Engineer: The target is a Beta-Ig-H3/fasciclin protein from Thermosporothrix, possibly just one domain of it.

Target sequence: MSNIENVLQEKSYPVTFTALDTLIRATGLEYILQGDQPVTLFAPYDKAFEDLPLNVFDLLRENSKLTELLKFHIVPLRLSVGEMREAWESSMQASGENRVEEMQLQTLSDHLLRVDFGVEDELRVEGVDVIELDVQADNGVIHVIDKVLWPPDLSVDDFLARAPGESTP

Starting 85-residue minibinder: HRRDYGIKLNPEEQEEVRLMAIILDYFVKLIQNSEATYIMKKALKEGNVDGAIAGIYKETLEIFQEIIDVLQDAVEFLEDILAGN

The predicted pose of the binder on its target:
């Protein structure tokens, strides 16, 4: 029996989650991934963090911002691709002639995620391609992504800030 | 400490120890999940030792350089925490 955190830890090179797991534990969010409540995690694997112009310690210095960044990747519902597609199609039927090309998911942050269903079986989250769908865990689903998702009020620059003496405002 | 029967940590000290343990675990996993470790395990499993040995030595040196860089960043992070007012 494997919860989401166990599933992340069991993955092997080249799709490993060393950075993500460290960041989740450092912010105290691991209880969400270990708990009984269903969640969906859009999980950036290690390459996504390696491609950033910052390192794990830059992220750890900004614990409050890091916590909000990580919460943006977590949806408090179990959502496989099939479940998301069914919910999206039901929304389109209820709207009648209105077309909805994207679905919005409430995250644990203050922000919604935009999910795009492509022409085929492609799935994008905030414009980022999902490279591995529907990784099952006891308490939820993992969708693997190759880029970090950025909520509208955070960017890489927010983690590159130095001590006040180095930044002349 | 205030107690004679073992080490008791206040909440702030508990959080510091927890963060240090997480950072140490990060280093262990960084090595375990590295490309060098994967190449070594794959070479041993497939029995392709001759060609893999040179590759393993080269990859091992590269991971050592990466560890040095990460350790420098970790020292800066820990110094900032310890200097925190």

Where is the site?

Analyst: It spans the target's helical residues Q9, T18, A19, T22, R25, A26, E50, V56, F57, L60 and R61, plus Y13, T16 and N55 in loops. All structures and binding outcomes here are computed, not measured. Each round is compared with the template, the best design so far.

Engineer: I'm planning to change the binder's Y to H at position 26. What happens to binding?

Analyst: Predicted binding stays put, so the template stands. This helix 1 tyrosine lies against target T18, T22, V56 and F57. Histidine keeps only the threonines, but its new hydrogen bond to T22 may compensate.

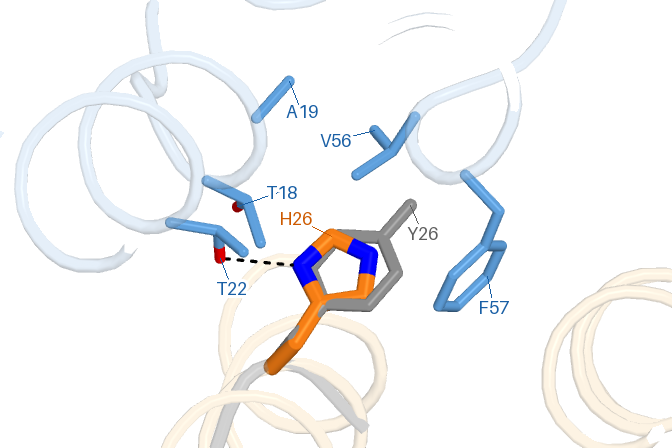
Y to H at binder position 26, with the old side chain gray, the new one orange, and target T18, A19, T22, V56 and F57 blue. The close-ups each come from a single predicted structure, whose polar contacts are dashed; the text goes by what most predictions agree on, which may be fewer bonds.

Engineer: Is binding worse or better with L to S at position 30 and Y to L at 38?

Analyst: Worse, in the model. Position 30, in helix 1, only grazes target T18 either way, and 38, in helix 2, still meets target Y13. Losing hydrophobic bulk or an aromatic ring could be responsible, but the pair can't be separated.

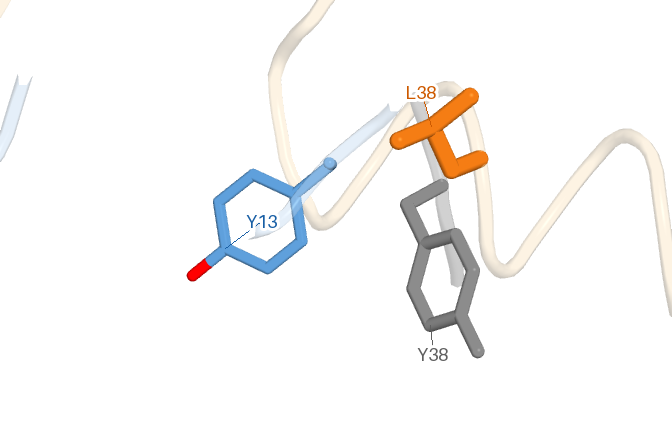
Y to L at binder position 38, beside target Y13.

Engineer: What would you expect from L to Y at position 19 with L to N at 30?

Analyst: Expect weaker binding, likely. In helix 1, position 19 trades a faint touch on target A26 for a hydrogen bond to target N63, while 30 still just brushes target T18. Both losing pairs put a polar residue at 30, which is suggestive but inconclusive.

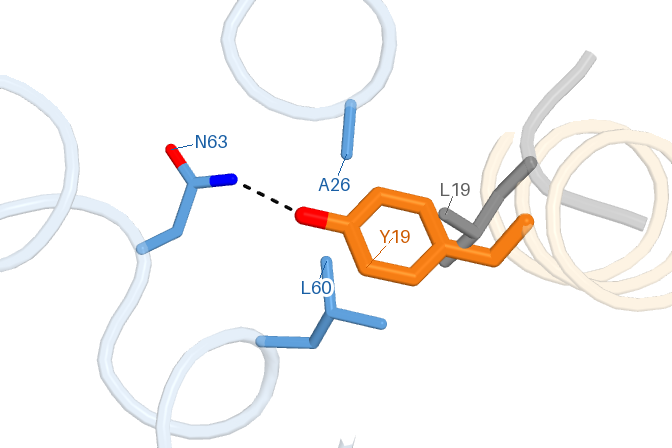
L to Y at binder position 19, with target A26, L60 and N63.

Engineer: Tell me whether K to E at position 29 with N to Y at 33 affects binding.

Analyst: It doesn't appear to in the prediction, so neither is kept. Both sit in helix 1. Binder K29 forms a salt bridge with target D21 but lies near the positive R25; glutamate reverses this, bridging to R25 beside the negative D21. Either charge meets one attraction and one repulsion. Tyrosine at 33 gives up asparagine's packing on target T16 and hydrogen bond to T18, perhaps offset by new binder contacts with target Y13, F57 and L60.

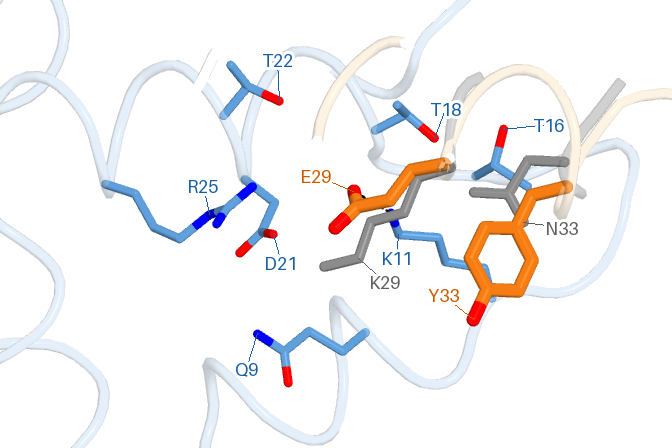
K to E at binder position 29 and N to Y at 33, with target residues including T16, T18, D21 and R25.

Engineer: Could R to K at position 18 with A to I at 74 boost binding?

Analyst: No, it likely reduces predicted binding. Binder R18, in helix 1, hydrogen-bonds to the backbone of target R25 and A26, whereas lysine finds no lasting partner. Isoleucine at 74, in helix 3, still touches target F57, but binder Y26 and V70 lose that ring, possibly through crowding. Either substitution could be the cause.

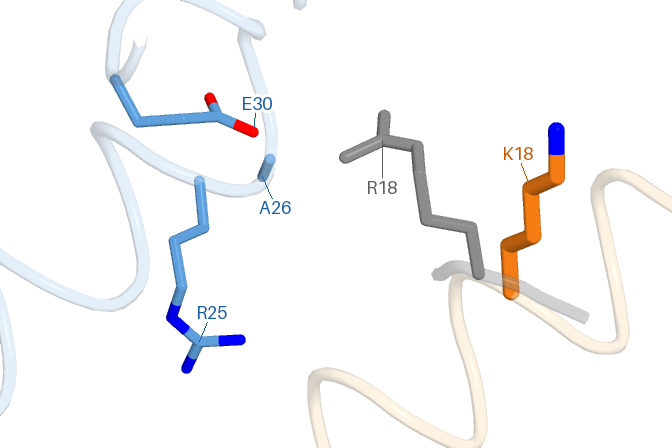
R to K at binder position 18, with target R25, A26 and E30.

Engineer: Suppose I introduce Y to W at position 38. What happens?

Analyst: Modelled binding holds steady, and tyrosine stays. Both rings rest against target Y13, so the larger one seems to add little.

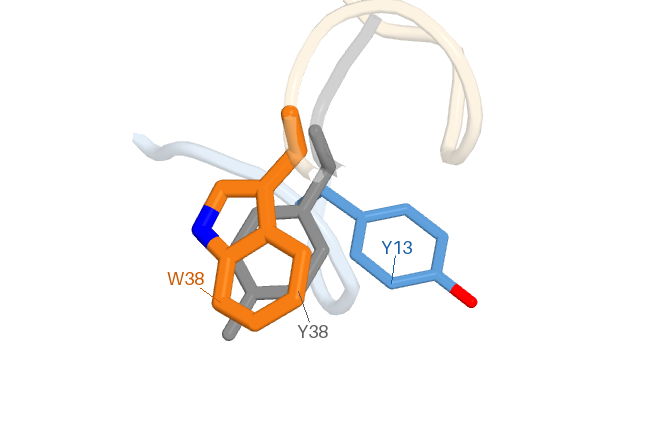
Y to W at binder position 38, beside target Y13.

Engineer: Is binding worse or better with E to L at position 59?

Analyst: Better, by prediction, and this becomes the template. Neither side chain at this helix 3 position makes steady contact with the target. Binder L19 now packs against target A26, but the contacts hardly explain the gain. Leucine may stabilize the binder's own helices.

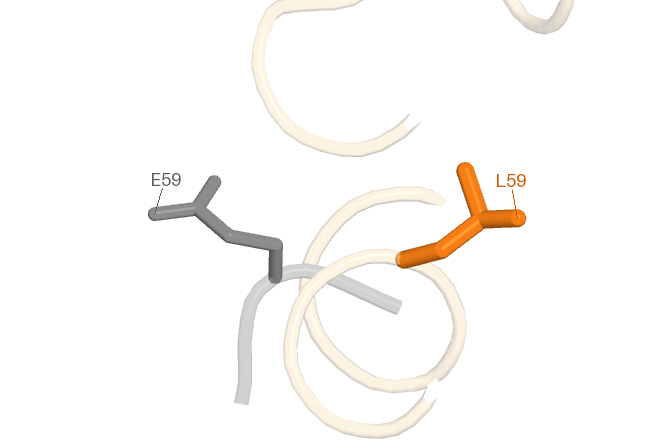
E to L at binder position 59, with the old binder overlaid on the new pose and no target residue close enough to draw.

Engineer: What would you expect from K to I at position 29 with D to N at 73?

Analyst: Expect binding to weaken. Isoleucine exchanges the salt bridge with target D21 for packing against T18. In helix 3, asparagine at 73 stays against target N55 and F57 but lacks aspartate's hydrogen bond to N55. Two polar interactions go at once, so neither can take the blame alone.

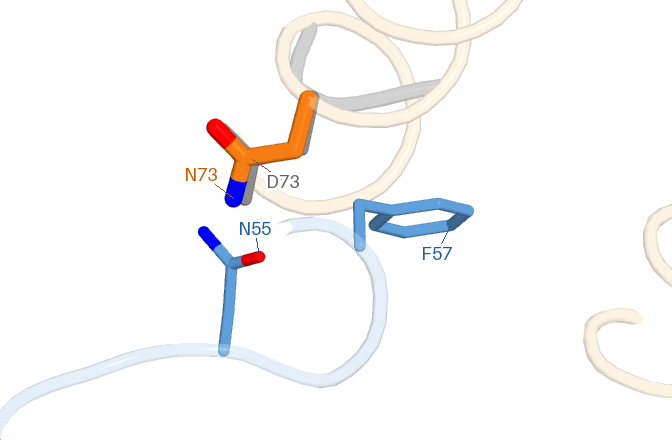
D to N at binder position 73, with target N55 and F57.

Engineer: Tell me whether K to R at position 29 with I to L at 63 affects binding.

Analyst: It seems to: predicted binding improves, and both join the template. Arginine leaves the mixed charges of target D21 and R25 to lie against Q9 and hydrogen-bond to its backbone. Position 63, in helix 3, has no stable target contact before or after. This round alone can't assign the credit.

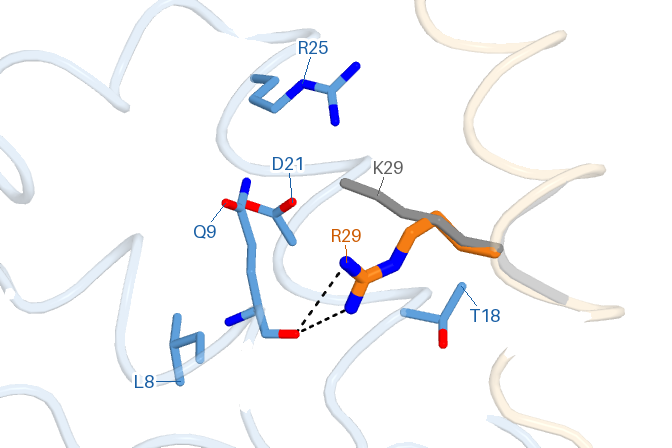
K to R at binder position 29, with target L8, Q9, T18, D21 and R25.

Engineer: Could Y to T at position 26 with A to W at 74 strengthen binding?

Analyst: No, predicted binding falls sharply, and the model can't place the binder reliably. In the template, both positions touch target F57. Threonine may leave a gap where the ring was, and tryptophan may not fit alanine's space, but there are no dependable new contacts to tell us.

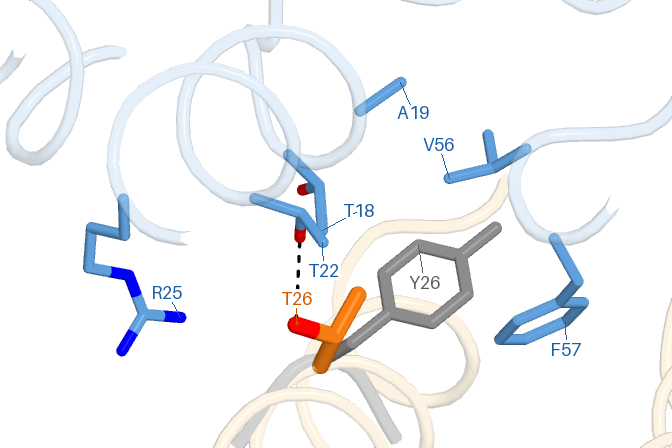
Y to T at binder position 26, with target residues including T18, T22, V56 and F57.

Engineer: I'm planning L to G at position 30. What happens to binding?

Analyst: It decreases greatly in the model. The template's leucine now packs against target T18, which glycine scarcely reaches, and binder Y26 loses target F57. Glycine also tends to destabilize helices. Together with the serine and asparagine rounds, this suggests the position needs hydrophobic bulk.

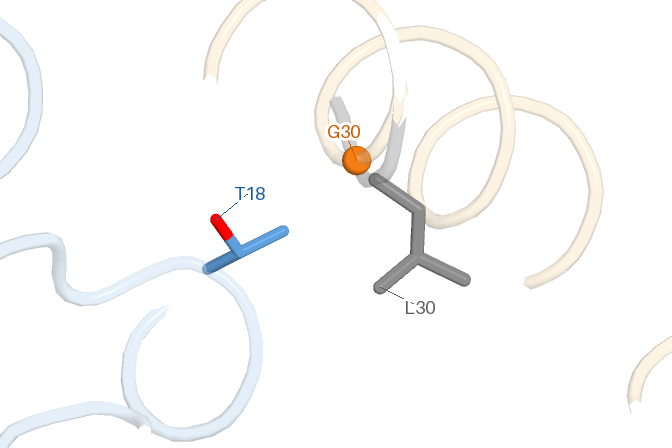
L to G at binder position 30, beside target T18.

Engineer: Is binding worse or better with E to L at position 35?

Analyst: Much worse, as computed. This helix 2 glutamate lies against target Y13 and hydrogen-bonds to it. Leucine cannot make that bond and loses contact. The binder shifts, separating its Y38 from target Y13, its L30 from T18 and its Y26 from F57.

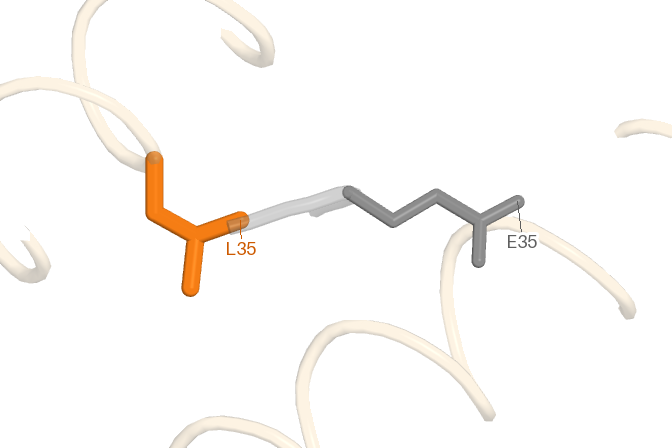
E to L at binder position 35, with the old binder overlaid on the new pose and no target residue close enough to draw.

Engineer: What would you expect from E to I at position 35?

Analyst: Expect far weaker binding. Isoleucine also loses target Y13, and the pose moves again, costing binder Y26, L30 and N33 their packing on target F57, T18 and T16 respectively. Two similar results suggest that glutamate's polar tip helps hold the binder in position.

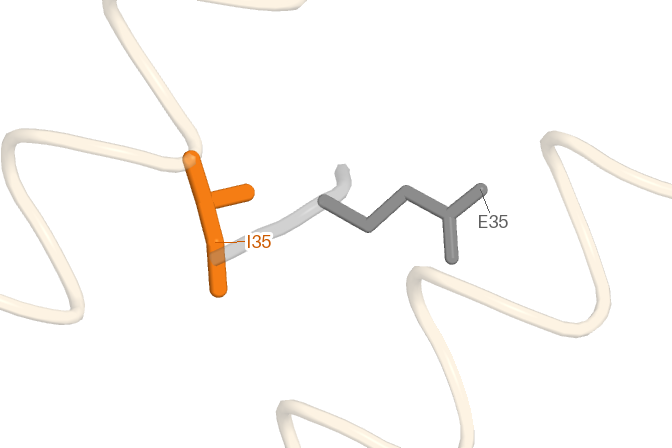
E to I at binder position 35, with the old binder overlaid on the new pose and no target residue close enough to draw.

Engineer: Tell me whether R to K at position 29 affects binding.

Analyst: It doesn't appear to in the model, so arginine stays. Lysine leaves target Q9 and regains the salt bridge with D21, near R25. Since the two arrangements fare alike, the earlier paired gain probably comes from leucine at 63, despite its lack of target contact.

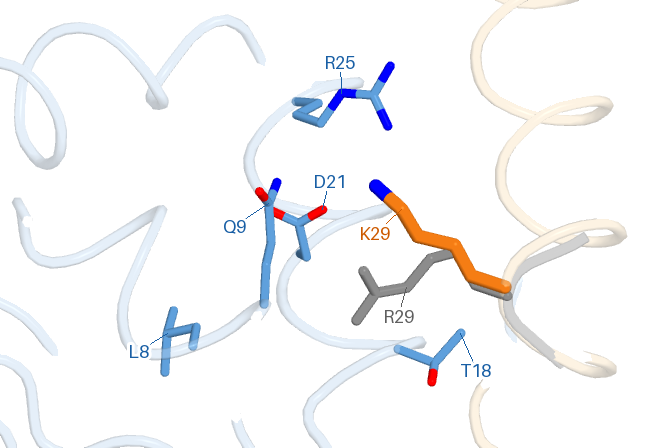
R to K at binder position 29, with target L8, Q9, T18, D21 and R25.

Engineer: Could I to T at position 22 boost binding?

Analyst: No, the prediction is far weaker binding. This helix 1 isoleucine rests on target R25 and A26. The smaller, more polar threonine meets target L60 instead, in a shifted pose where binder Y26, V70 and D73 all lose target F57. Isoleucine's nonpolar bulk probably keeps the helix seated.

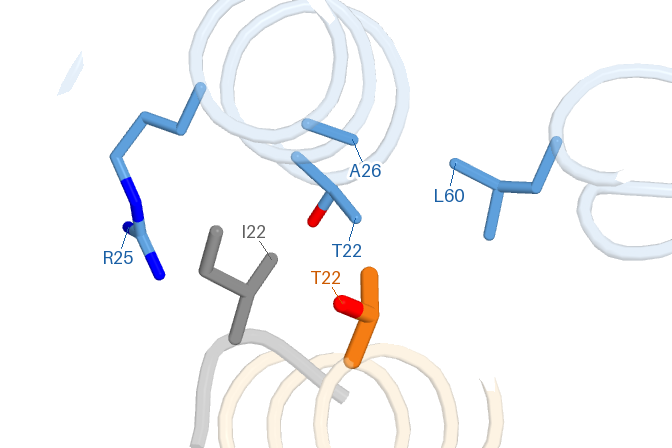
I to T at binder position 22, with target T22, R25, A26 and L60.

Engineer: Which design is best overall?

Analyst: The one carrying E to L at position 59, K to R at 29 and I to L at 63. Its modelled interface is confident, and its predicted binding is far better than the starting design's.

Final sequence: HRRDYGIKLNPEEQEEVRLMAIILDYFVRLIQNSEATYIMKKALKEGNVDGAIAGIYKLTLELFQEIIDVLQDAVEFLEDILAGN

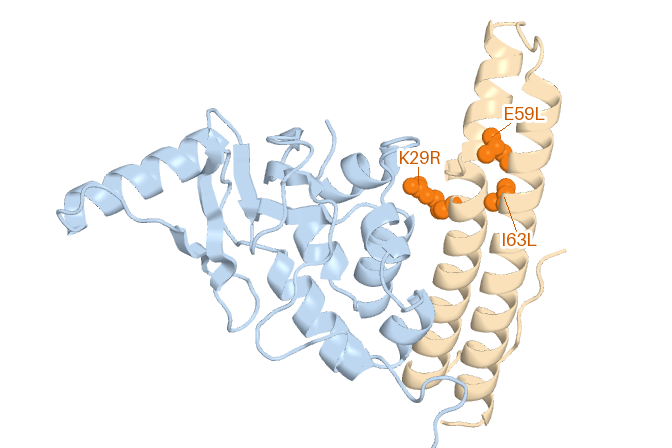
The final complex, with the target pale blue, the binder pale orange and side chains that differ from the start as orange spheres.

Engineer: So what does this target want from a binder?

Analyst: The predictions favor surrounding target F57 with binder I23, Y26, V70, A74 and F77, with a ring at 26 and probably a small residue at 74. They favor bulky nonpolar side chains at 22, against target R25 and A26, and at 30, against target T18. Target Y13 suits a hydrogen-bonding glutamate at binder position 35 and an aromatic at 38.

The final model also pairs binder D25 and D80 with target R25 and R61, and binder N33 and D73 with target T18 and N55, though none is tested alone. Lysine or arginine serves at binder position 29, and leucines at 59 and 63 appear to help indirectly. The predictions argue against shrinking 22 or 30, making 35 aliphatic, or combining a small residue at 26 with a bulky one at 74.